The target was an arsenate reductase from Micrococcales, and the binder a 116-residue nanobody. All structures and binding outcomes here were computed, not measured.

Target sequence: MTTAAAITKPTVLFICQHNAGRSQLGAHLLDVVAPGEFVSTSAGLKPAAEINPVVAESLHELGVDTSAARPRLVTEDDLADADVVVVMKPGLALPGPVAGRLVEWEFPNPEEWDLDGVRGMRDAVAAQVRELAADLTAAR

Starting design: QLQLVESGGGLVQAGGSLRLSCTASGSADYMGWFRQGPGKEREFVAVIDVEKRKPYYVDSVKGRFTISRDNAKNTLYLQMNSLKSEDTAVYYCAAFSTREPLYDYWGKGTRVTVSS

This is the structural model for those sequences.
């Protein structure tokens, strides 16, 4: 008797320029709105040294632990392996082709925003991530 | 349930102006405008902290668009000046609460078409 194949969770990769704000929000908020349903990850084209502290604070307000969040460089393998790639602004110069689904969003860079602005953007990203999660679940 | 009703969309020539309005049936911590162009995902335009009246914009509209709110009328505005063809979209009013489990409310949208 053949064993049923293991069902793997889709991988969703969020990309912004520095992997310190927008893509960190996307990846963490996907886990908040759809816990356990996806492999959520993020990367950047020119990674910062650390997650933006105001972005981290906005996530901590939701009970999200960001202590392991480390900006990292996006690779060709990341793009080949992801089932869904979400770019947080149009026109990012990706290092290779996207094998799966490419989703293009546009969110402003929150680098110089205070916590009030970041809260507003966090909640806007969460709404868009919730819609994405529902769409991906319905497609399976 | 918070109801949001947008108005003020229409056809305008490039370089022109429009003012969008959004009447809300209640209050929220943040309100904002989003837009969806043909064949594109919905994108952030502007958000305002309702209490502090501090606005935040996407870079492509800075200096051209102004978000504001009339608290007495419970109405959010988007003044759009120096309109460009890439501003063509359905514009949505949204409201958010920071204290509830990622609560968000959306209007049905108002269409803006910028002709060249």
């Amino acid at each position: 008797m053949t064993t049923a194949a293991a069902i793997t969770k889709p991988t969703v990769l969020f990309i912004c320029q520095h992997n310190a704000g927008r893509s960190q929000l996307g990846a963490h908020l996907l886990d908040v709105v759809a816990p356990g349903e996806f492999v959520s990850t993020s990367a950047g084209l020119k990674p910062a040294a650390e997650i933006n502290p105001v972005v981290a604070e906005s996530l901590h307000e939701l009970g999200v632990d960001t202590s392991a969040a480390r900006p990292r460089l996006v690779t060709e393998d990341d793009l080949a392996d992801a089932d869904v790639v979400v770019v947080m602004k149009p026109g990012l110069a990706l290092p290779g082709p996207v094998a799966g689904r490419l989703v293009e969003w546009e969110f402003p860079n929150p680098e110089e925003w205070d916590l009030d602005g970041v809260r507003g953007m966090r909640d806007a990203v969460a709404a868009q991530v919730r819609e994405l999660a529902a769409d991906l679940t319905a497609a399976r | 349930q918070l109801q949001l009703v947008e108005s003020g969309g229409g056809l305008v020539q490039a370089g022109g102006s429009l003012r969008l309005s959004c009447t809300a049936s209640g209050s929220a911590d943040y309100m904002g405008w989003f837009r969806q162009g043909p064949g594109k995902e919905r994108e952030f335009v502007a958000v305002i902290d309702v209490e502090k009246r501090k606005p935040y914009y996407v870079d492509s509209v800075k200096g051209r668009f102004t978000i504001s709110r009339d608290n007495a009328k419970n109405t959010l505005y988007l003044q759009m000046n120096s309109l460009k063809s890439e501003d063509t979209a359905v514009y949505y009013c949204a409201a958010f609460s920071t204290r509830e489990p990622l609560y968000d409310y959306w209007g049905k949208g108002t269409r803006v078409t910028v002709s060249s």

Residues are numbered sequentially along each chain, not by an antibody scheme. The nanobody lay along the target helix spanning D116 to R130 and the loop before it. Binder Y30, F34, F96 and L102 rested on the helix, F44 and V58 covered the loop, and Y56 bridged the two. Binder K52, K54 and D104 formed salt bridges with target D116, D114 and R130, respectively.

## Design 1: F96L

Binder F96 lay against target D123 and A124. The predicted affinity with F96L trailed that of the parent sequence. Leucine kept only the D123 contact, while binder V47 picked up target G120. Reduced coverage of the helix may have been the cost in this background.

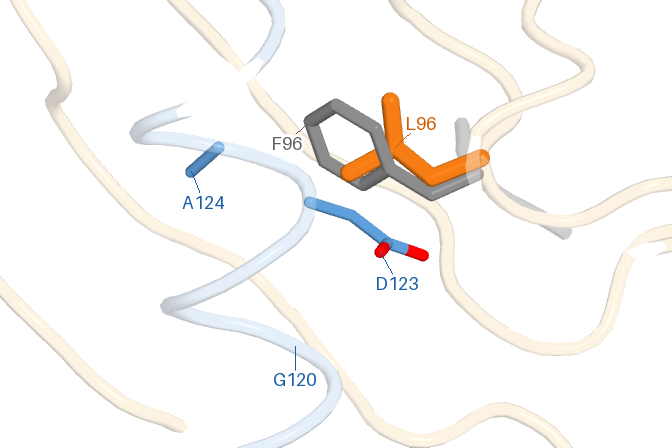
F96L, with the old side chain gray, the new one orange, and target G120, D123 and A124 blue. Dashes in these pictures mark polar contacts in a single prediction; the text goes by what most predictions agree on, which may be fewer bonds.

## Design 2: D49N + D104F

Binder D49 sat near the like-charged target D116, and D104 touched target A127 while pairing with R130. The sequence containing D49N + D104F was predicted to bind about as tightly as the parent sequence, which was retained. N49 only grazed D116, and F104 spread over target D123, A124 and A127. Relief of repulsion may have balanced the lost salt bridge.

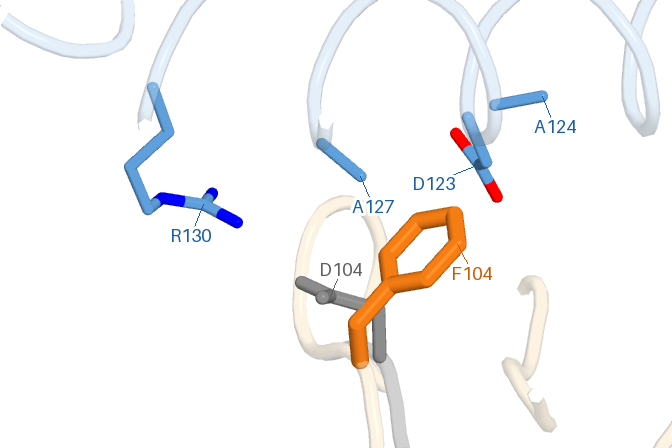
D104F beside target D123, A124, A127 and R130.

## Design 3: D49N + F96L

Binder D49 faced target D116, and F96 covered target D123 and A124. With D49N + F96L, modelled target engagement was comparable to that of the parent sequence, and neither mutation was kept. N49 hydrogen-bonded to D116, and L96 reached both helix residues. Since F96L alone had fared worse, replacing the acid with a neutral donor apparently compensated.

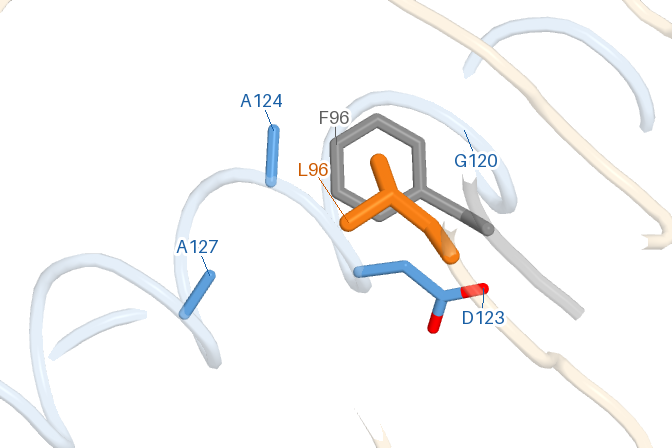
F96L with target G120, D123, A124 and A127.

## Design 4: D49R + Y56R

Binder D49 neighboured target D116. Binder Y56 lay on target W113, D116 and G117, hydrogen-bonding to D114 and the G117 backbone. The computed affinity conferred by D49R + Y56R fell far below that of the parent sequence. No reliable pose emerged, so contacts could not explain the result. Two arginines may have been too bulky here despite their complementary charge.

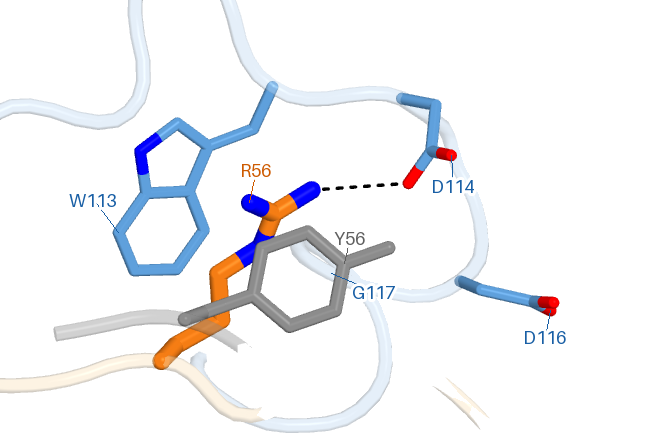
Y56R near target W113, D114, D116 and G117.

## Design 5: Y30Q

Binder Y30 rested on target R119 and G120. The sequence containing Y30Q was expected to bind with roughly unchanged tightness, so the parent sequence stood. Glutamine touched only G120, and binder D49 came against target D116. The tyrosine's contact with R119 seemed to contribute little at this stage.

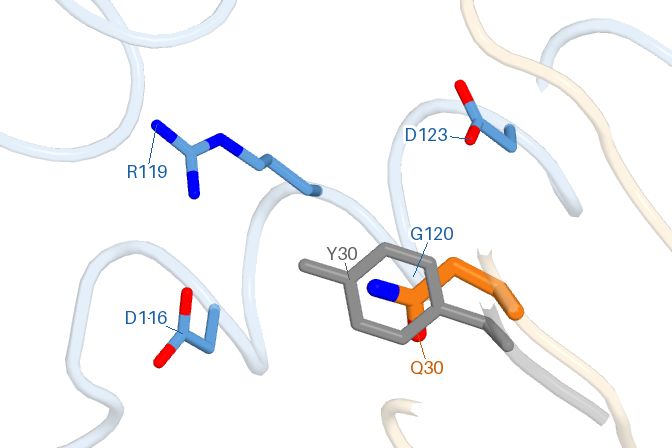
Y30Q beside target D116, R119, G120 and D123.

## Design 6: Y56L

Binder Y56 combined ring contacts to target W113, D116 and G117 with hydrogen bonds to D114 and G117. Y56L reduced predicted engagement relative to the parent sequence. Leucine still met W113 and G117 but lost D116 and both hydrogen bonds. That loss probably outweighed new contacts elsewhere, including a salt bridge from binder E41 to target R101.

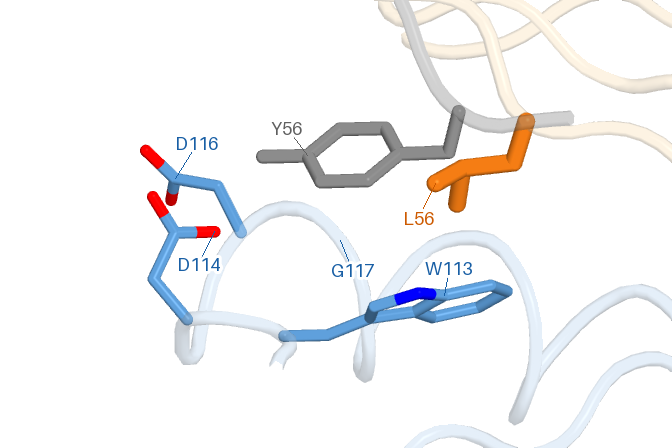
Y56L with target W113, D114, D116 and G117.

## Design 7: V50I

Binder V50 had no consistent contact with the target. The predicted affinity conferred by V50I exceeded that of the parent sequence, and the mutation was carried forward. Isoleucine made no lasting contact either, leaving the gain unexplained by the interface.

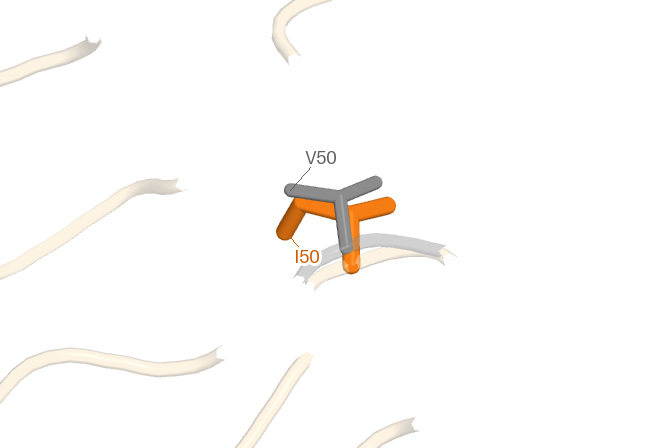
V50I, with no target residue near enough to draw.

## Design 8: D104F

In the new parent sequence, binder D104 formed a salt bridge with target R130. The sequence containing D104F was predicted to bind far more loosely. F104 lay across target D123, A124 and A127, while binder F44 lost target W113. The added nonpolar contact appeared a poor exchange for the charge pair.

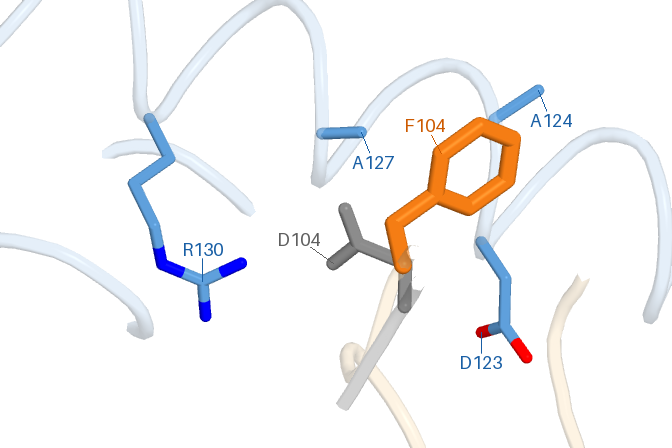
D104F near target D123, A124, A127 and R130.

## Design 9: Y56N + F96D

Binder Y56 engaged target W113, D114 and G117, and F96 touched target D123 and A124. Y56N + F96D sharply reduced modelled engagement relative to the parent sequence. The binder could not be placed with confidence. Losing the tyrosine ring and putting an acid near D123 were both plausible causes, but could not be separated.

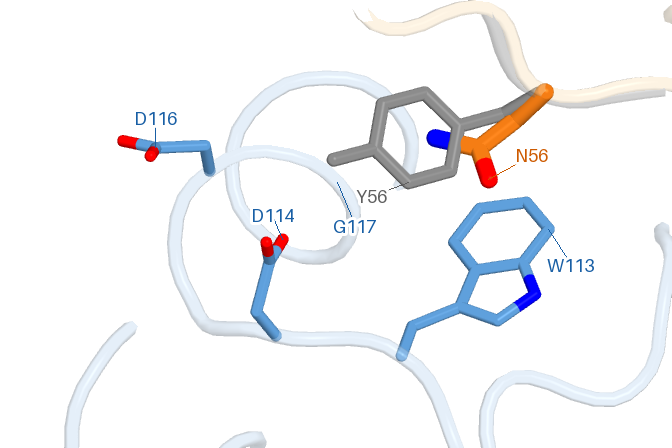
Y56N laid onto the earlier design's pose, with target W113, D114, D116 and G117.

## Design 10: D49S + F96P

Binder D49 still faced the acidic target D116, and F96 lay on target D123 and A124. The computed affinity with D49S + F96P surpassed that of the parent sequence, and both mutations were kept. S49 touched and hydrogen-bonded to D116, whereas P96 only brushed D123. Binder Y30 gained contact with D123 and a hydrogen bond to target R122. Turning repulsion into a hydrogen bond probably helped, though neither mutation was tested alone.

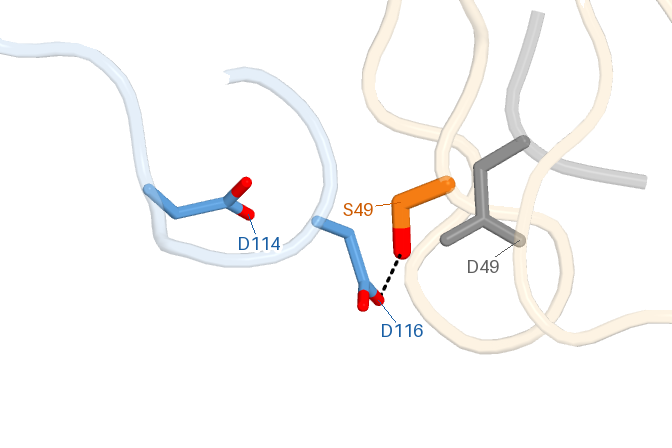
D49S beside target D114 and D116.

## Design 11: Y30W

Binder Y30 now lay on target R119, G120 and D123, hydrogen-bonding to R122 and D123. The sequence containing Y30W was predicted to bind more tightly and became the parent sequence. Tryptophan gave up those hydrogen bonds but extended its coverage to target D116. Binder D29 paired with target R119, though it also neared the like-charged D116. The broader ring probably suited the helix surface left open by G120, which has no side chain.

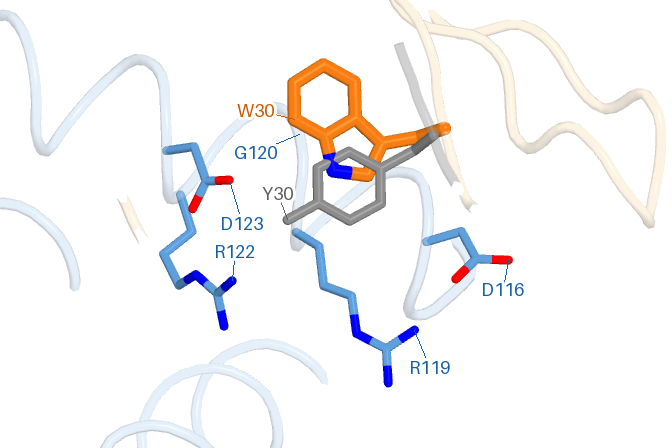
Y30W with target D116, R119, G120, R122 and D123.

## Design 12: S49K

Binder S49 hydrogen-bonded to target D114 and D116. S49K greatly reduced predicted engagement relative to the parent sequence. Lysine formed a salt bridge with D116, and binder K52 and K54 also gained salt bridges, but binder D29 and W30 both lost target R119. The long side chain may have disturbed the fit of its neighbours.

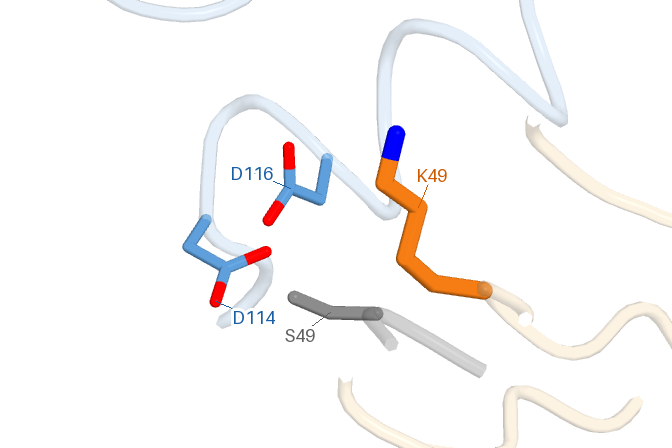
S49K near target D114 and D116.

## Design 13: W30F + D104F

Binder W30 covered target D116, R119, G120 and D123, and D104 now touched the like-charged target D123. The modelled affinity conferred by W30F + D104F lagged far behind that of the parent sequence. F30 retained only D116, F104 met target D123, A124 and A127, and binder D29 lost its salt bridge. Removing a repulsion apparently could not make up for these losses.

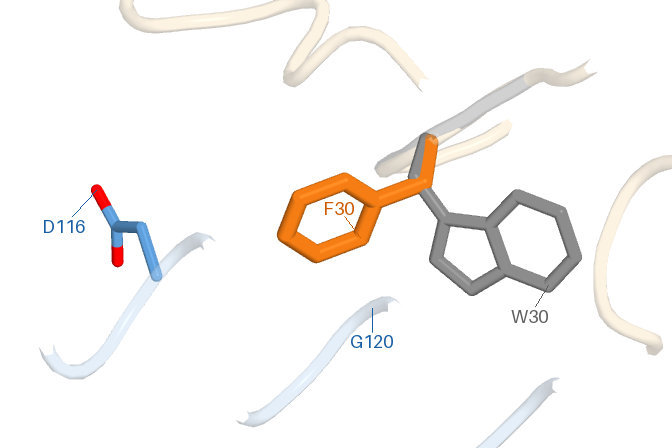
W30F with target D116 and G120, the old binder laid onto the new pose.

## Design 14: P96L + D104F

Binder P96 had no stable target contact, while D104 lay against target D123. The sequence containing P96L + D104F was expected to bind much more loosely than the parent sequence. L96 reached D123, F104 touched only target A127, and binder D29 lost target R119. The two larger side chains may have shifted the binder on the helix.

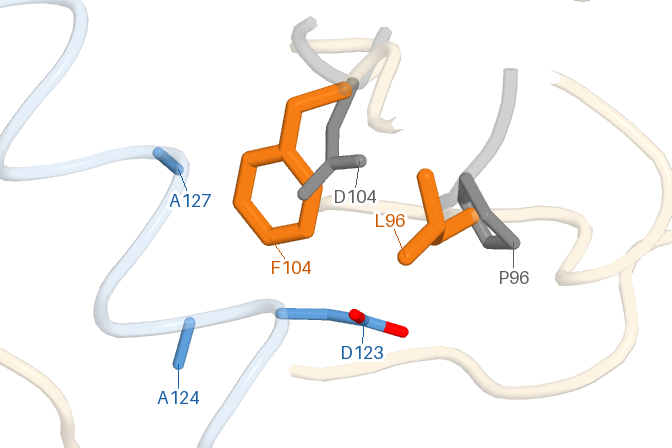
P96L + D104F with target D123, A124 and A127, the old binder laid onto the new pose.

## Design 15: R99G + D104F

Binder R99 made no persistent target contact, and D104 touched target D123. R99G + D104F lowered computed engagement relative to the parent sequence. G99 likewise found no steady partner, F104 met target A127, and binder S49 lost its hydrogen bond to target D116. That loss or glycine's added flexibility may have contributed.

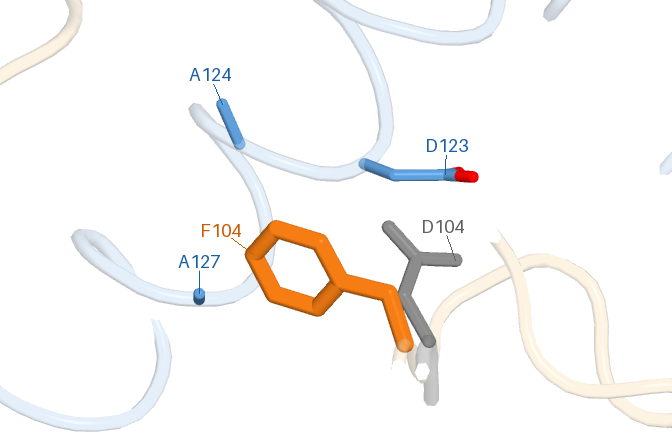
D104F beside target D123, A124 and A127.

## Design 16: W30F

Binder W30 spanned target D116, R119, G120 and D123. The predicted affinity with W30F fell far short of that of the parent sequence. Phenylalanine kept D116 and R119 but lost G120 and D123, and binder D29 no longer paired with R119. The smaller ring seemed unable to cover the same length of helix.

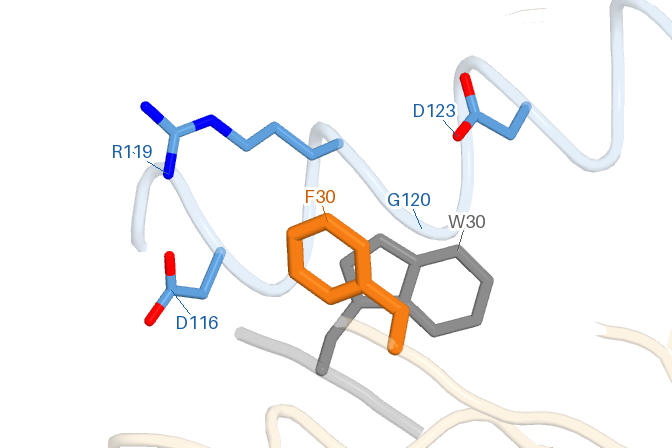
W30F near target D116, R119, G120 and D123.

## Design 17: W30F + P96L

Binder W30 stretched from target D116 to D123, while P96 had no regular target partner. The sequence containing W30F + P96L was predicted to bind more loosely than the parent sequence. F30 touched target D116, R119 and G120, and L96 covered target D123 and A124. The drop was smaller than with W30F alone, perhaps because leucine filled some of the vacated surface.

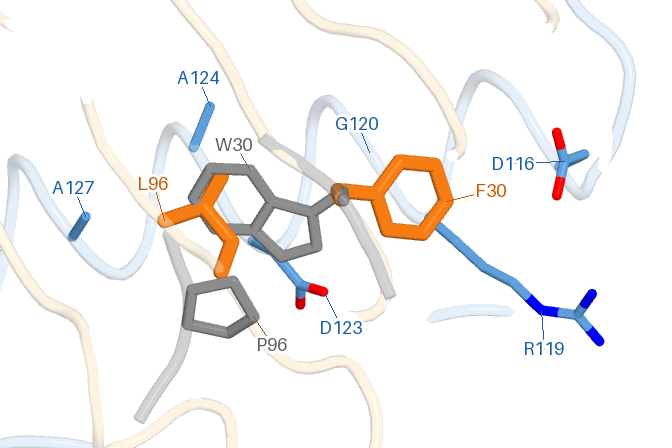
W30F + P96L with target D116, R119, G120, D123, A124 and A127.

## Final design

The best sequence was design 11, carrying Y30W + D49S + V50I + F96P. It was predicted to bind far better than the starting design, with a confidently modelled interface.

Final sequence: QLQLVESGGGLVQAGGSLRLSCTASGSADWMGWFRQGPGKEREFVAVISIEKRKPYYVDSVKGRFTISRDNAKNTLYLQMNSLKSEDTAVYYCAAPSTREPLYDYWGKGTRVTVSS

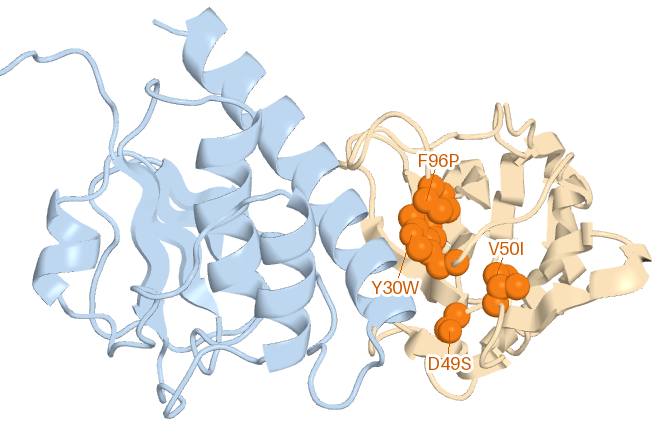
The final complex, with the target pale blue, the binder pale orange and the mutated side chains as orange spheres.

## What this target wants

The predictions favored two aromatic anchors on the binder: tryptophan at 30, lying across the target helix around G120, and tyrosine at 56, resting on target W113 and G117 while hydrogen-bonding to D114. Binder F44 and L102, never varied, added nonpolar contacts around target W113 and A126, respectively.

Opposite target D114 and D116, they favored a small, neutral hydrogen-bond donor at binder position 49. Proline at 96 was tested only alongside serine at 49, and isoleucine at 50 helped without steady target contact.

The predictions argued against lysine at binder position 49, arginines at 49 and 56 together, leucine at 56, and shrinking W30 to phenylalanine. They also favored keeping binder D104, since no design with phenylalanine there improved on its parent sequence.